The target was a winged helix-turn-helix transcriptional regulator from an unclassified Nakamurella.

Target sequence: MNPAEWISGDEGAVWVAYQRGSQLLERVIDQHLRESADLSHPEFEILSRLAAAPDGRLRMGALAALLVSPKTRLNYQINQLVARGLVTREPHPTDRRGLNTVITGEGTRVFLLAVPGLVQTVRAHVFGILTPGERSSLHTIMARIADNIDPGACL

Starting binder: MTPEEVEARIAGRAVPDMSDEDVKRMVLDFARAYGFSPEEVQALADLSADILRELFRFLARRLQ

Co-folded model of the target and the binder:
Amino acid sequence: MNPAEWISGDEGAVWVAYQRGSQLLERVIDQHLRESADLSHPEFEILSRLAAAPDGRLRMGALAALLVSPKTRLNYQINQLVARGLVTREPHPTDRRGLNTVITGEGTRVFLLAVPGLVQTVRAHVFGILTPGERSSLHTIMARIADNIDPGACL
Amino acid sequence: MTPEEVEARIAGRAVPDMSDEDVKRMVLDFARAYGFSPEEVQALADLSADILRELFRFLARRLQ
Repeated sequence: MNPAEWISGDEGAVWVAYQRGSQLLERVIDQHLRESADLSHPEFEILSRLAAAPDGRLRMGALAALLVSPKTRLNYQINQLVARGLVTREPHPTDRRGLNTVITGEGTRVFLLAVPGLVQTVRAHVFGILTPGERSSLHTIMARIADNIDPGACL
Repeated sequence: MTPEEVEARIAGRAVPDMSDEDVKRMVLDFARAYGFSPEEVQALADLSADILRELFRFLARRLQ
């Protein structure tokens, strides 16, 4: 059953457009990343967060929070990246029970290789077709939704 | 330039003190040193100055 049929009027149309638009965008991003860098979109996001970290390392809990991802799915994705030599796991220096996920030099190279095509894809399919006002509205809308679900979440 | 020489020039650099031209040059030098094709280097070169600064910041932190 299509959820739009039990949500009447303009709400249903908006919901269908949101779902279809986001699904198509994800497919295009994922396809581009696979072609350019042999990465899934979630794998790229892991590398991105590690690259942004001051020393290229984050604990599982921090990654899961930043990516809004269940730890079990994240652990599987990290294992795939380890197998490719793009990240490693290291003992946390102050918590012997914890492990850091650490981006490698090869992971940094693959991340750098992937960035231009990702940027071009997002500009071509999202920001290049929106007016400045539409970009501002999209930001406000999605920020309100996120804050309602998870108040105080870091953006 | 060798990968080691490019990394030494990038490591620990303070991004706000660098011109957009210098940031771009160092990101492209890194890519060339690590074997990016001319097409891949050009794709990086076409990025905005803001994105190139973020990439340089990542490289500088990673290499420190």

All structures and binding changes described here came from a computational model, and none was measured.

## Candidate 1: F30Y/L44Y

In the starting binder, F30 rested against target L112, and L44 against target P116. Replacing both with tyrosine was predicted to weaken binding. The model found no reliable pose, so the contacts offered no explanation.

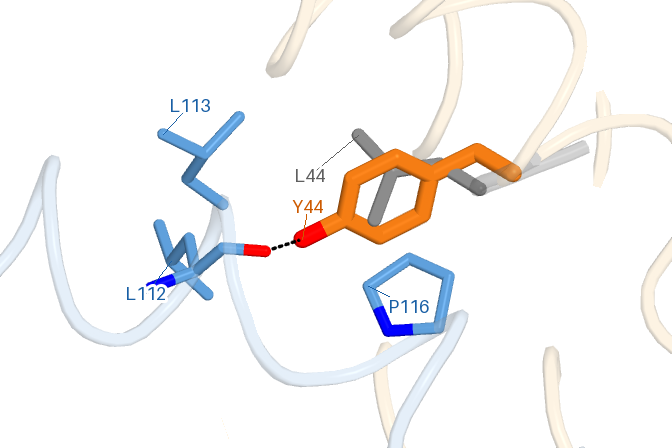
L44Y near target L112, L113 and P116, with the old side chain gray, the new one orange and target residues blue. Dashes in these pictures mark polar contacts in a single prediction; some don't hold up in repeat predictions, and the text doesn't count them.

## Candidate 2: A31L/L55N

Binder A31 had no consistent target contact, while L55, in helix 4, lay against target L112 and V115. Computed binding fell sharply. No dependable pose emerged. A polar amide probably suited that hydrophobic patch poorly, although A31L may have contributed.

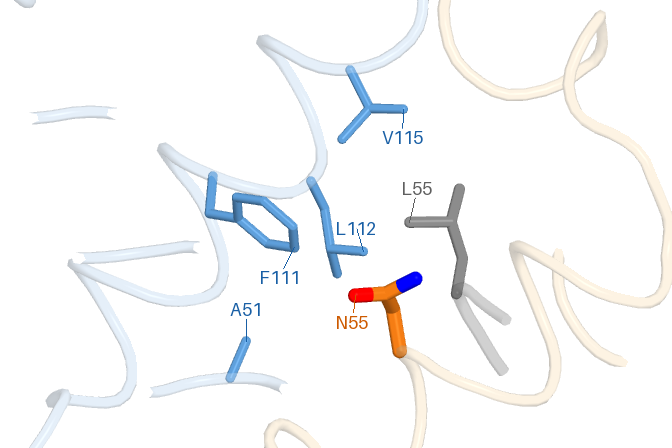
L55N beside target A51, F111, L112 and V115.

## Candidate 3: F56L

Binder F56, in helix 4, made no lasting contact with the target. With leucine there, predicted affinity was higher, and this candidate became the incumbent. Leucine made no lasting contact either, but binder R61 moved its hydrogen bond from the backbone of target A52 to that of A51. Any benefit was presumably indirect, perhaps through the binder's own packing.

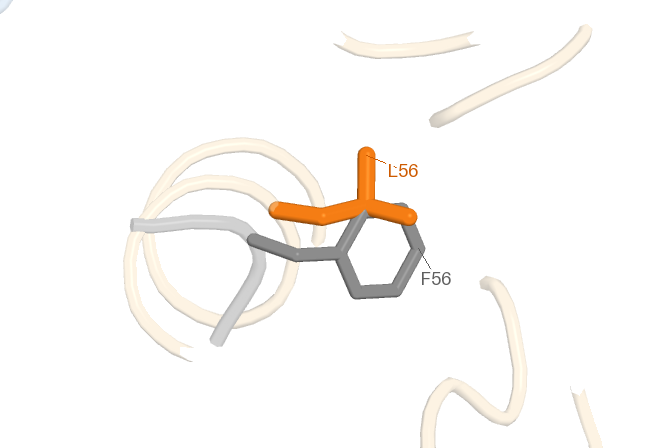
F56L, with no target residue near enough to draw.

## Candidate 4: L44Y

The incumbent's L44, in helix 3, touched target L112 and P116. Tyrosine was predicted to destabilize the complex. It retained P116 and hydrogen-bonded to the L112 backbone, but the pose shifted. Binder Y34 gained contacts, while L55 lost target L112 and F58 lost target T108. The larger ring seemed to disturb the surrounding fit.

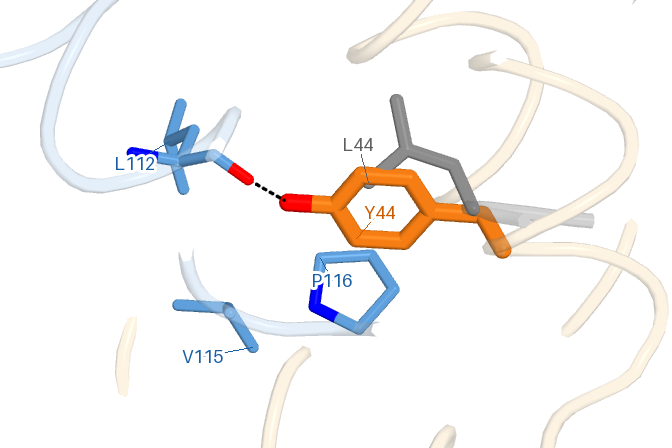
L44Y with target L112, V115 and P116.

## Candidate 5: F58R

Binder F58, in helix 4, sat against target A51, T108 and F111. Arginine was predicted to be harmless but no real help, and was not kept. It lay along target A51, A52 and F111 and hydrogen-bonded to the side chain and backbone of target S48. Its long stem and polar tip may together have made up for the missing ring.

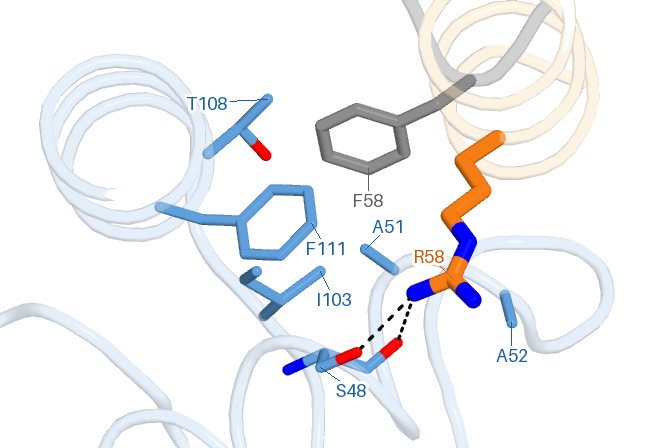
F58R among target S48, A51, A52, I103, T108 and F111.

## Candidate 6: F58Y/R62Q

Near binder F58 and its hydrophobic patch, R62 touched target D55 and G56 and hydrogen-bonded to the D55 backbone. The pair of mutations was predicted to weaken binding greatly. Y58 still met target A51 and F111, and now A52, but Q62 only grazed the surface, and binder R61 lost its bond to target A51. Weaker anchoring of helix 4 was a plausible cause, though neither mutation was isolated.

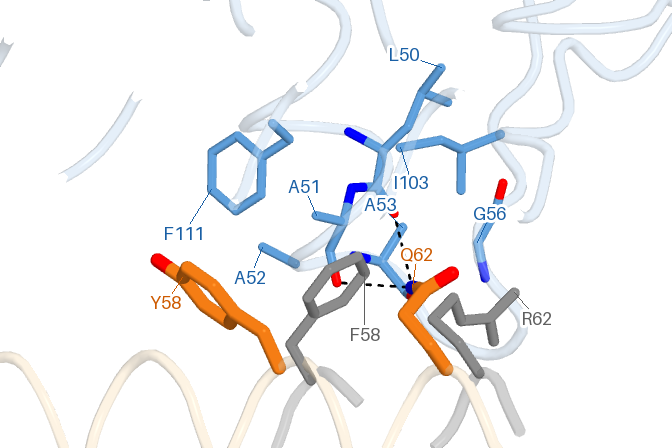
F58Y/R62Q near target A51, A52, G56, I103 and F111.

## Candidate 7: L47Q

Binder L47, in the loop after helix 3, covered target P116 and V119. Computed binding went down with glutamine. Q47 hydrogen-bonded to target Q120, and salt bridges formed elsewhere, but it left V119, while binder A43 and L44 both lost target P116. The polar gains apparently could not repay the lost hydrophobic packing.

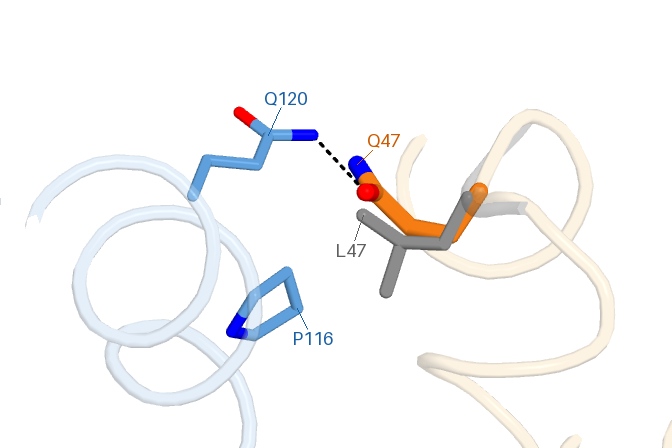
L47Q with target P116 and Q120, the old binder superimposed on the new pose.

## Candidate 8: L44R

Here arginine replaced the binder leucine that touched target L112 and P116. Predicted affinity was far lower. The binder could not be placed with confidence, but a long, charged side chain was probably hard to accommodate on this nonpolar surface.

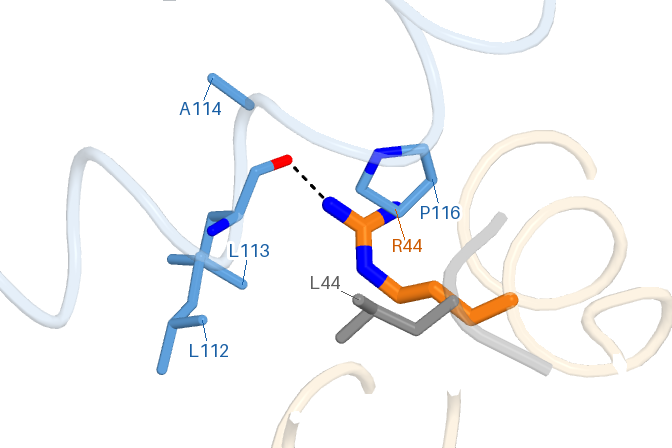
L44R near target L112, L113, A114 and P116.

## Candidate 9: F36D/E40A

Binder F36, in the loop before helix 3, contacted target R109, L112 and L113, and E40 also leaned on L113. The mutations were predicted to be very harmful, and no trustworthy pose remained. Swapping a ring for a carboxylate beside two leucines looked costly, but its effect could not be separated from that of shortening E40.

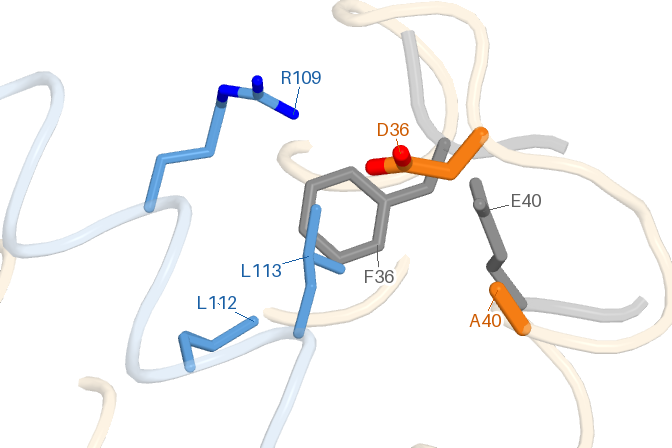
F36D/E40A beside target R109, L112 and L113.

## Candidate 10: I51M

Binder I51, in helix 4, rested on target V119. Methionine sent computed binding steeply down. The pose was too uncertain to show why. Since both residues are hydrophobic, isoleucine's compact, branched shape may have been what mattered.

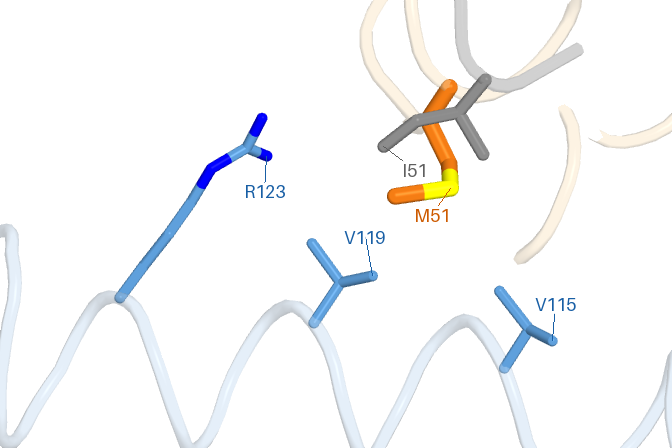
I51M near target V115, V119 and R123.

## Candidate 11: S48D/E54D

The binder's loop residue S48 only brushed target R123, and its E54, in helix 4, had no regular target contact. Two aspartates were predicted to strengthen binding, giving a new incumbent. D48 formed a salt bridge with R123, while D54 stayed out of contact. That charge pair was the likeliest explanation, although S48D was not tested alone.

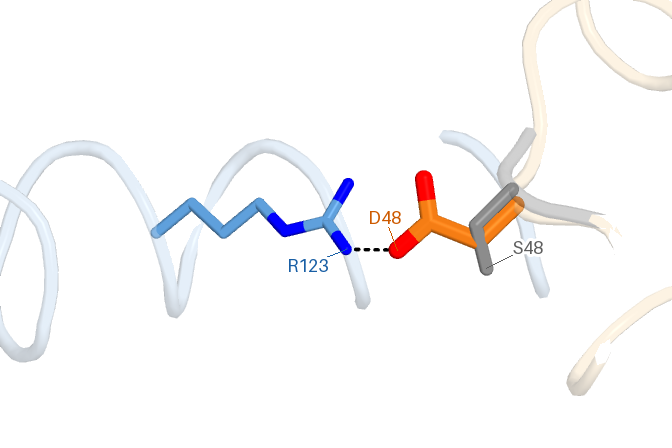
S48D with target R123.

## Candidate 12: Y34H

Binder Y34, in helix 2, made only glancing contact with target R109. Computed binding went up with histidine, and the mutation was carried forward. H34 touched R109 just as lightly, and binder F30 lost a contact with target T108, so the interface did not account for the gain.

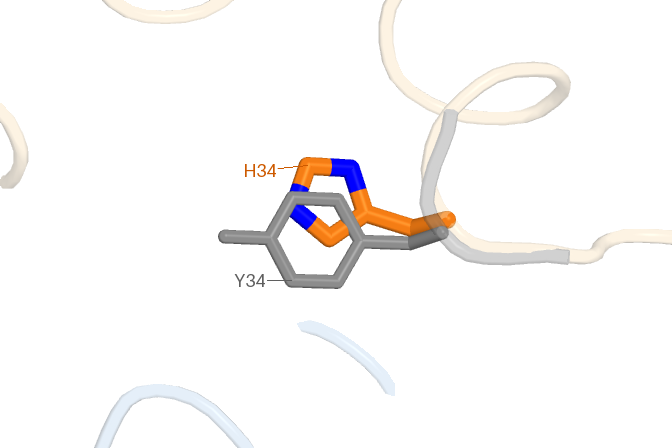
Y34H, with no target residue within drawing range.

## Candidate 13: F30Y/L44Y

This pair was tried again in the updated incumbent, where F30 met target L112 and L44 met target P116. It was predicted to destabilize the complex severely. Y30 kept L112, and Y44 touched both target residues and hydrogen-bonded to the L112 backbone, while binder R61 lost its bond to target A51. Given candidate 4, suspicion fell on Y44.

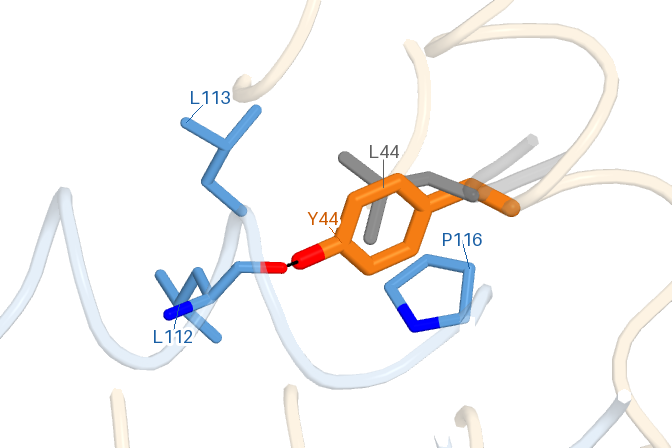
L44Y against target L112, L113 and P116.

## Candidate 14: L44Y

Binder L44, on target P116, was now mutated by itself. Predicted affinity was much lower, so this mutation sufficed for a large loss. Y44 again touched target L112 and P116 and bonded to the L112 backbone. No lost contact explained the result, though the ring may have been too bulky to sit comfortably.

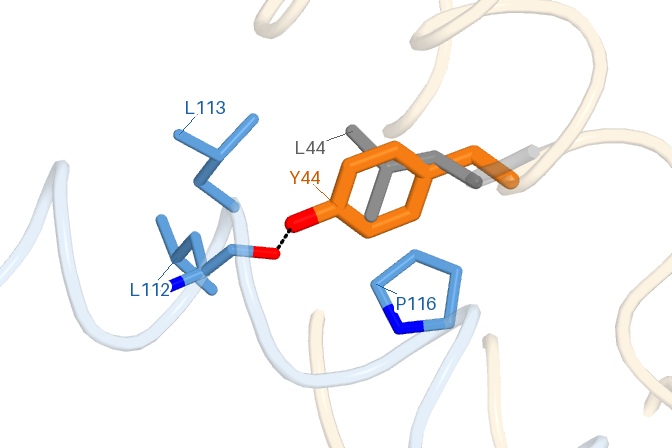
L44Y alongside target L112, L113 and P116.

## Candidate 15: E40Q/L44Y

In helix 3, binder E40 lay on target L113 and L44 on target P116. Computed binding dropped heavily. Y44 made the same contacts as before, Q40 scarcely reached L113, and binder F36 and L59 lost target R109 and L112, respectively. E40Q evidently did not rescue the tyrosine.

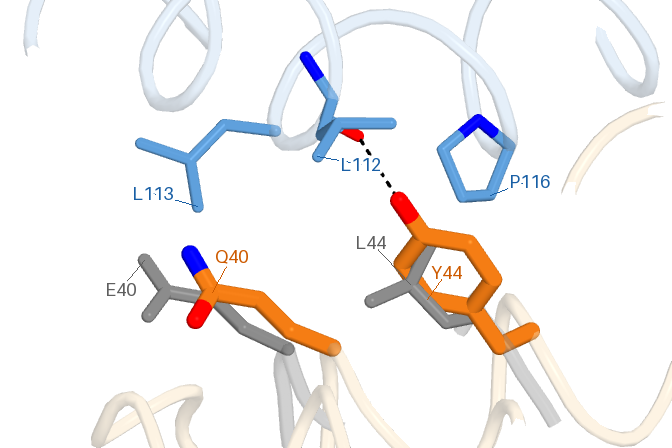
E40Q/L44Y with target L112, L113 and P116.

## Candidate 16: F30Y/E40Q

Binder F30, in helix 2, touched target L112, and E40 touched target L113. Together the mutations were predicted to stabilize the complex, and both entered the incumbent. Y30 spanned target T108 and L112, Q40 held L113, and binder R62 gained packing and a hydrogen bond with T108. Fuller coverage of T108 may have helped, though neither mutation could be credited alone. Their earlier losses had probably reflected the accompanying L44Y.

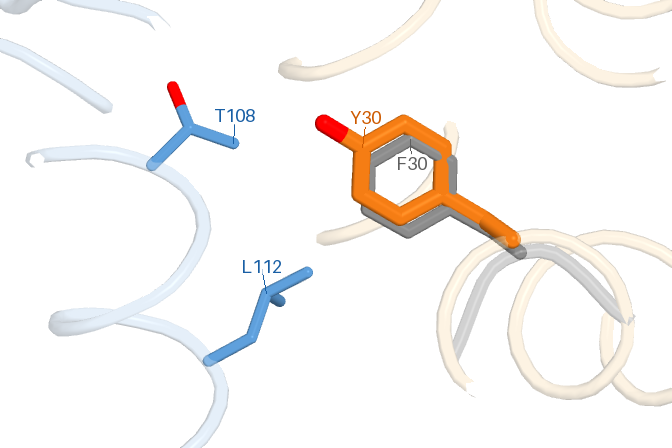
F30Y with target T108 and L112.

## Candidate 17: D48N/R61L

Binder D48 formed the salt bridge with target R123, while R61 rested on target P54 and hydrogen-bonded to the backbones of A51 and P54. The pair was predicted to be highly harmful. N48 lost steady contact, L61 merely skimmed P54, and binder R62 lost its bond to target T108. Polar anchors had gone from both ends of the interface, and either loss could have mattered.

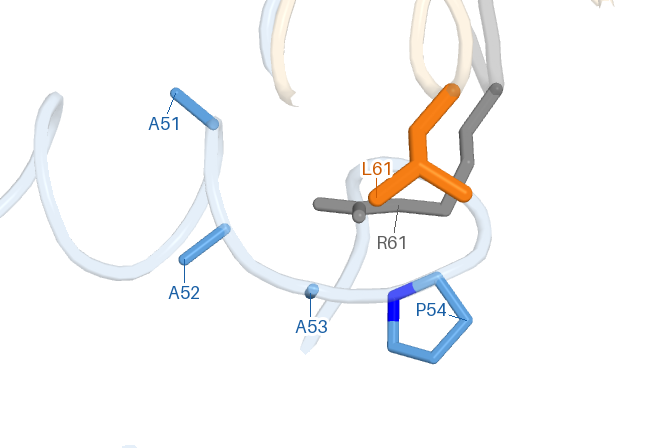
R61L beside target A51, A52, A53 and P54.

## Candidate 18: I51Y

Tyrosine replaced binder I51, which had been seated on target V119. This was predicted to weaken binding substantially. Y51 contacted target V115 instead, and binder F58 lost target F111. As with methionine, the site appeared to need isoleucine's shape more than a longer side chain.

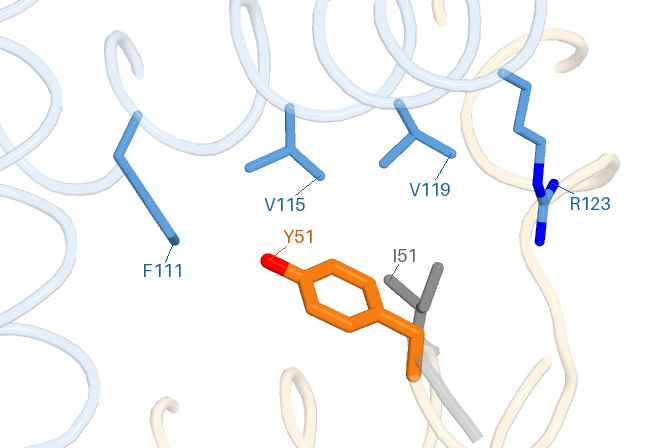
I51Y among target F111, V115, V119 and R123.

## Candidate 19: L59Y

Binder L59, in helix 4, lay against target L112. With tyrosine, computed binding went far down. Y59 settled on target T108, which binder Y30 and F58 both lost, and F58 also left target I103. Despite new contacts elsewhere, the ring seemed to displace useful neighbors.

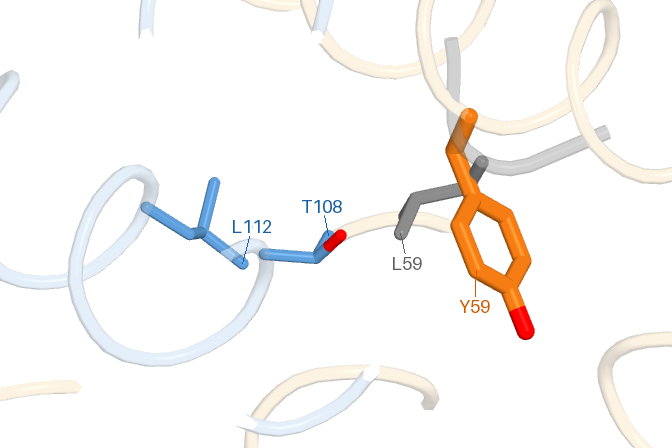
L59Y with target T108 and L112.

## What the predictions favored

Candidate 16 was the best design overall, carrying F30Y, Y34H, E40Q, S48D, E54D and F56L. Its interface was modelled with confidence, and its predicted affinity was far higher than that of the starting binder.

Final binder: MTPEEVEARIAGRAVPDMSDEDVKRMVLDYARAHGFSPEQVQALADLDADILRDLLRFLARRLQ

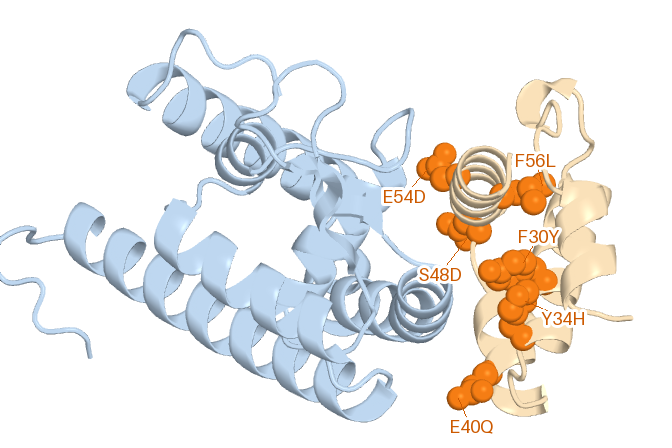
The final complex, with the target pale blue, the binder pale orange and the side chains that differ from the start as orange spheres.

The predictions favored close hydrophobic packing along the target helix running from T108 to V119. Binder L44, L47, I51, L55 and L59 supplied aliphatic side chains for target L112, V115, P116 and V119. Binder Y30 and F36 laid rings over target T108, R109, L112 and L113, with Q40 alongside. Binder F58 covered target A51, I103, T108 and F111, although arginine served about as well.

At the edges, the favored design had an aspartate at binder position 48 facing target R123, and arginines at 61 and 62 bonding to the target's A51 and P54 backbones and to T108. Support for these came from paired mutations. Binder H34 and L56 were preferred without a clear gain in their own contacts.

The predictions disfavored tyrosine at binder positions 44, 51 and 59, methionine at 51, and polar or charged replacements at 44 and 47 and, less certainly, at 36 and 55. In these models, a new hydrogen bond did not make up for disturbing the hydrophobic center of the interface.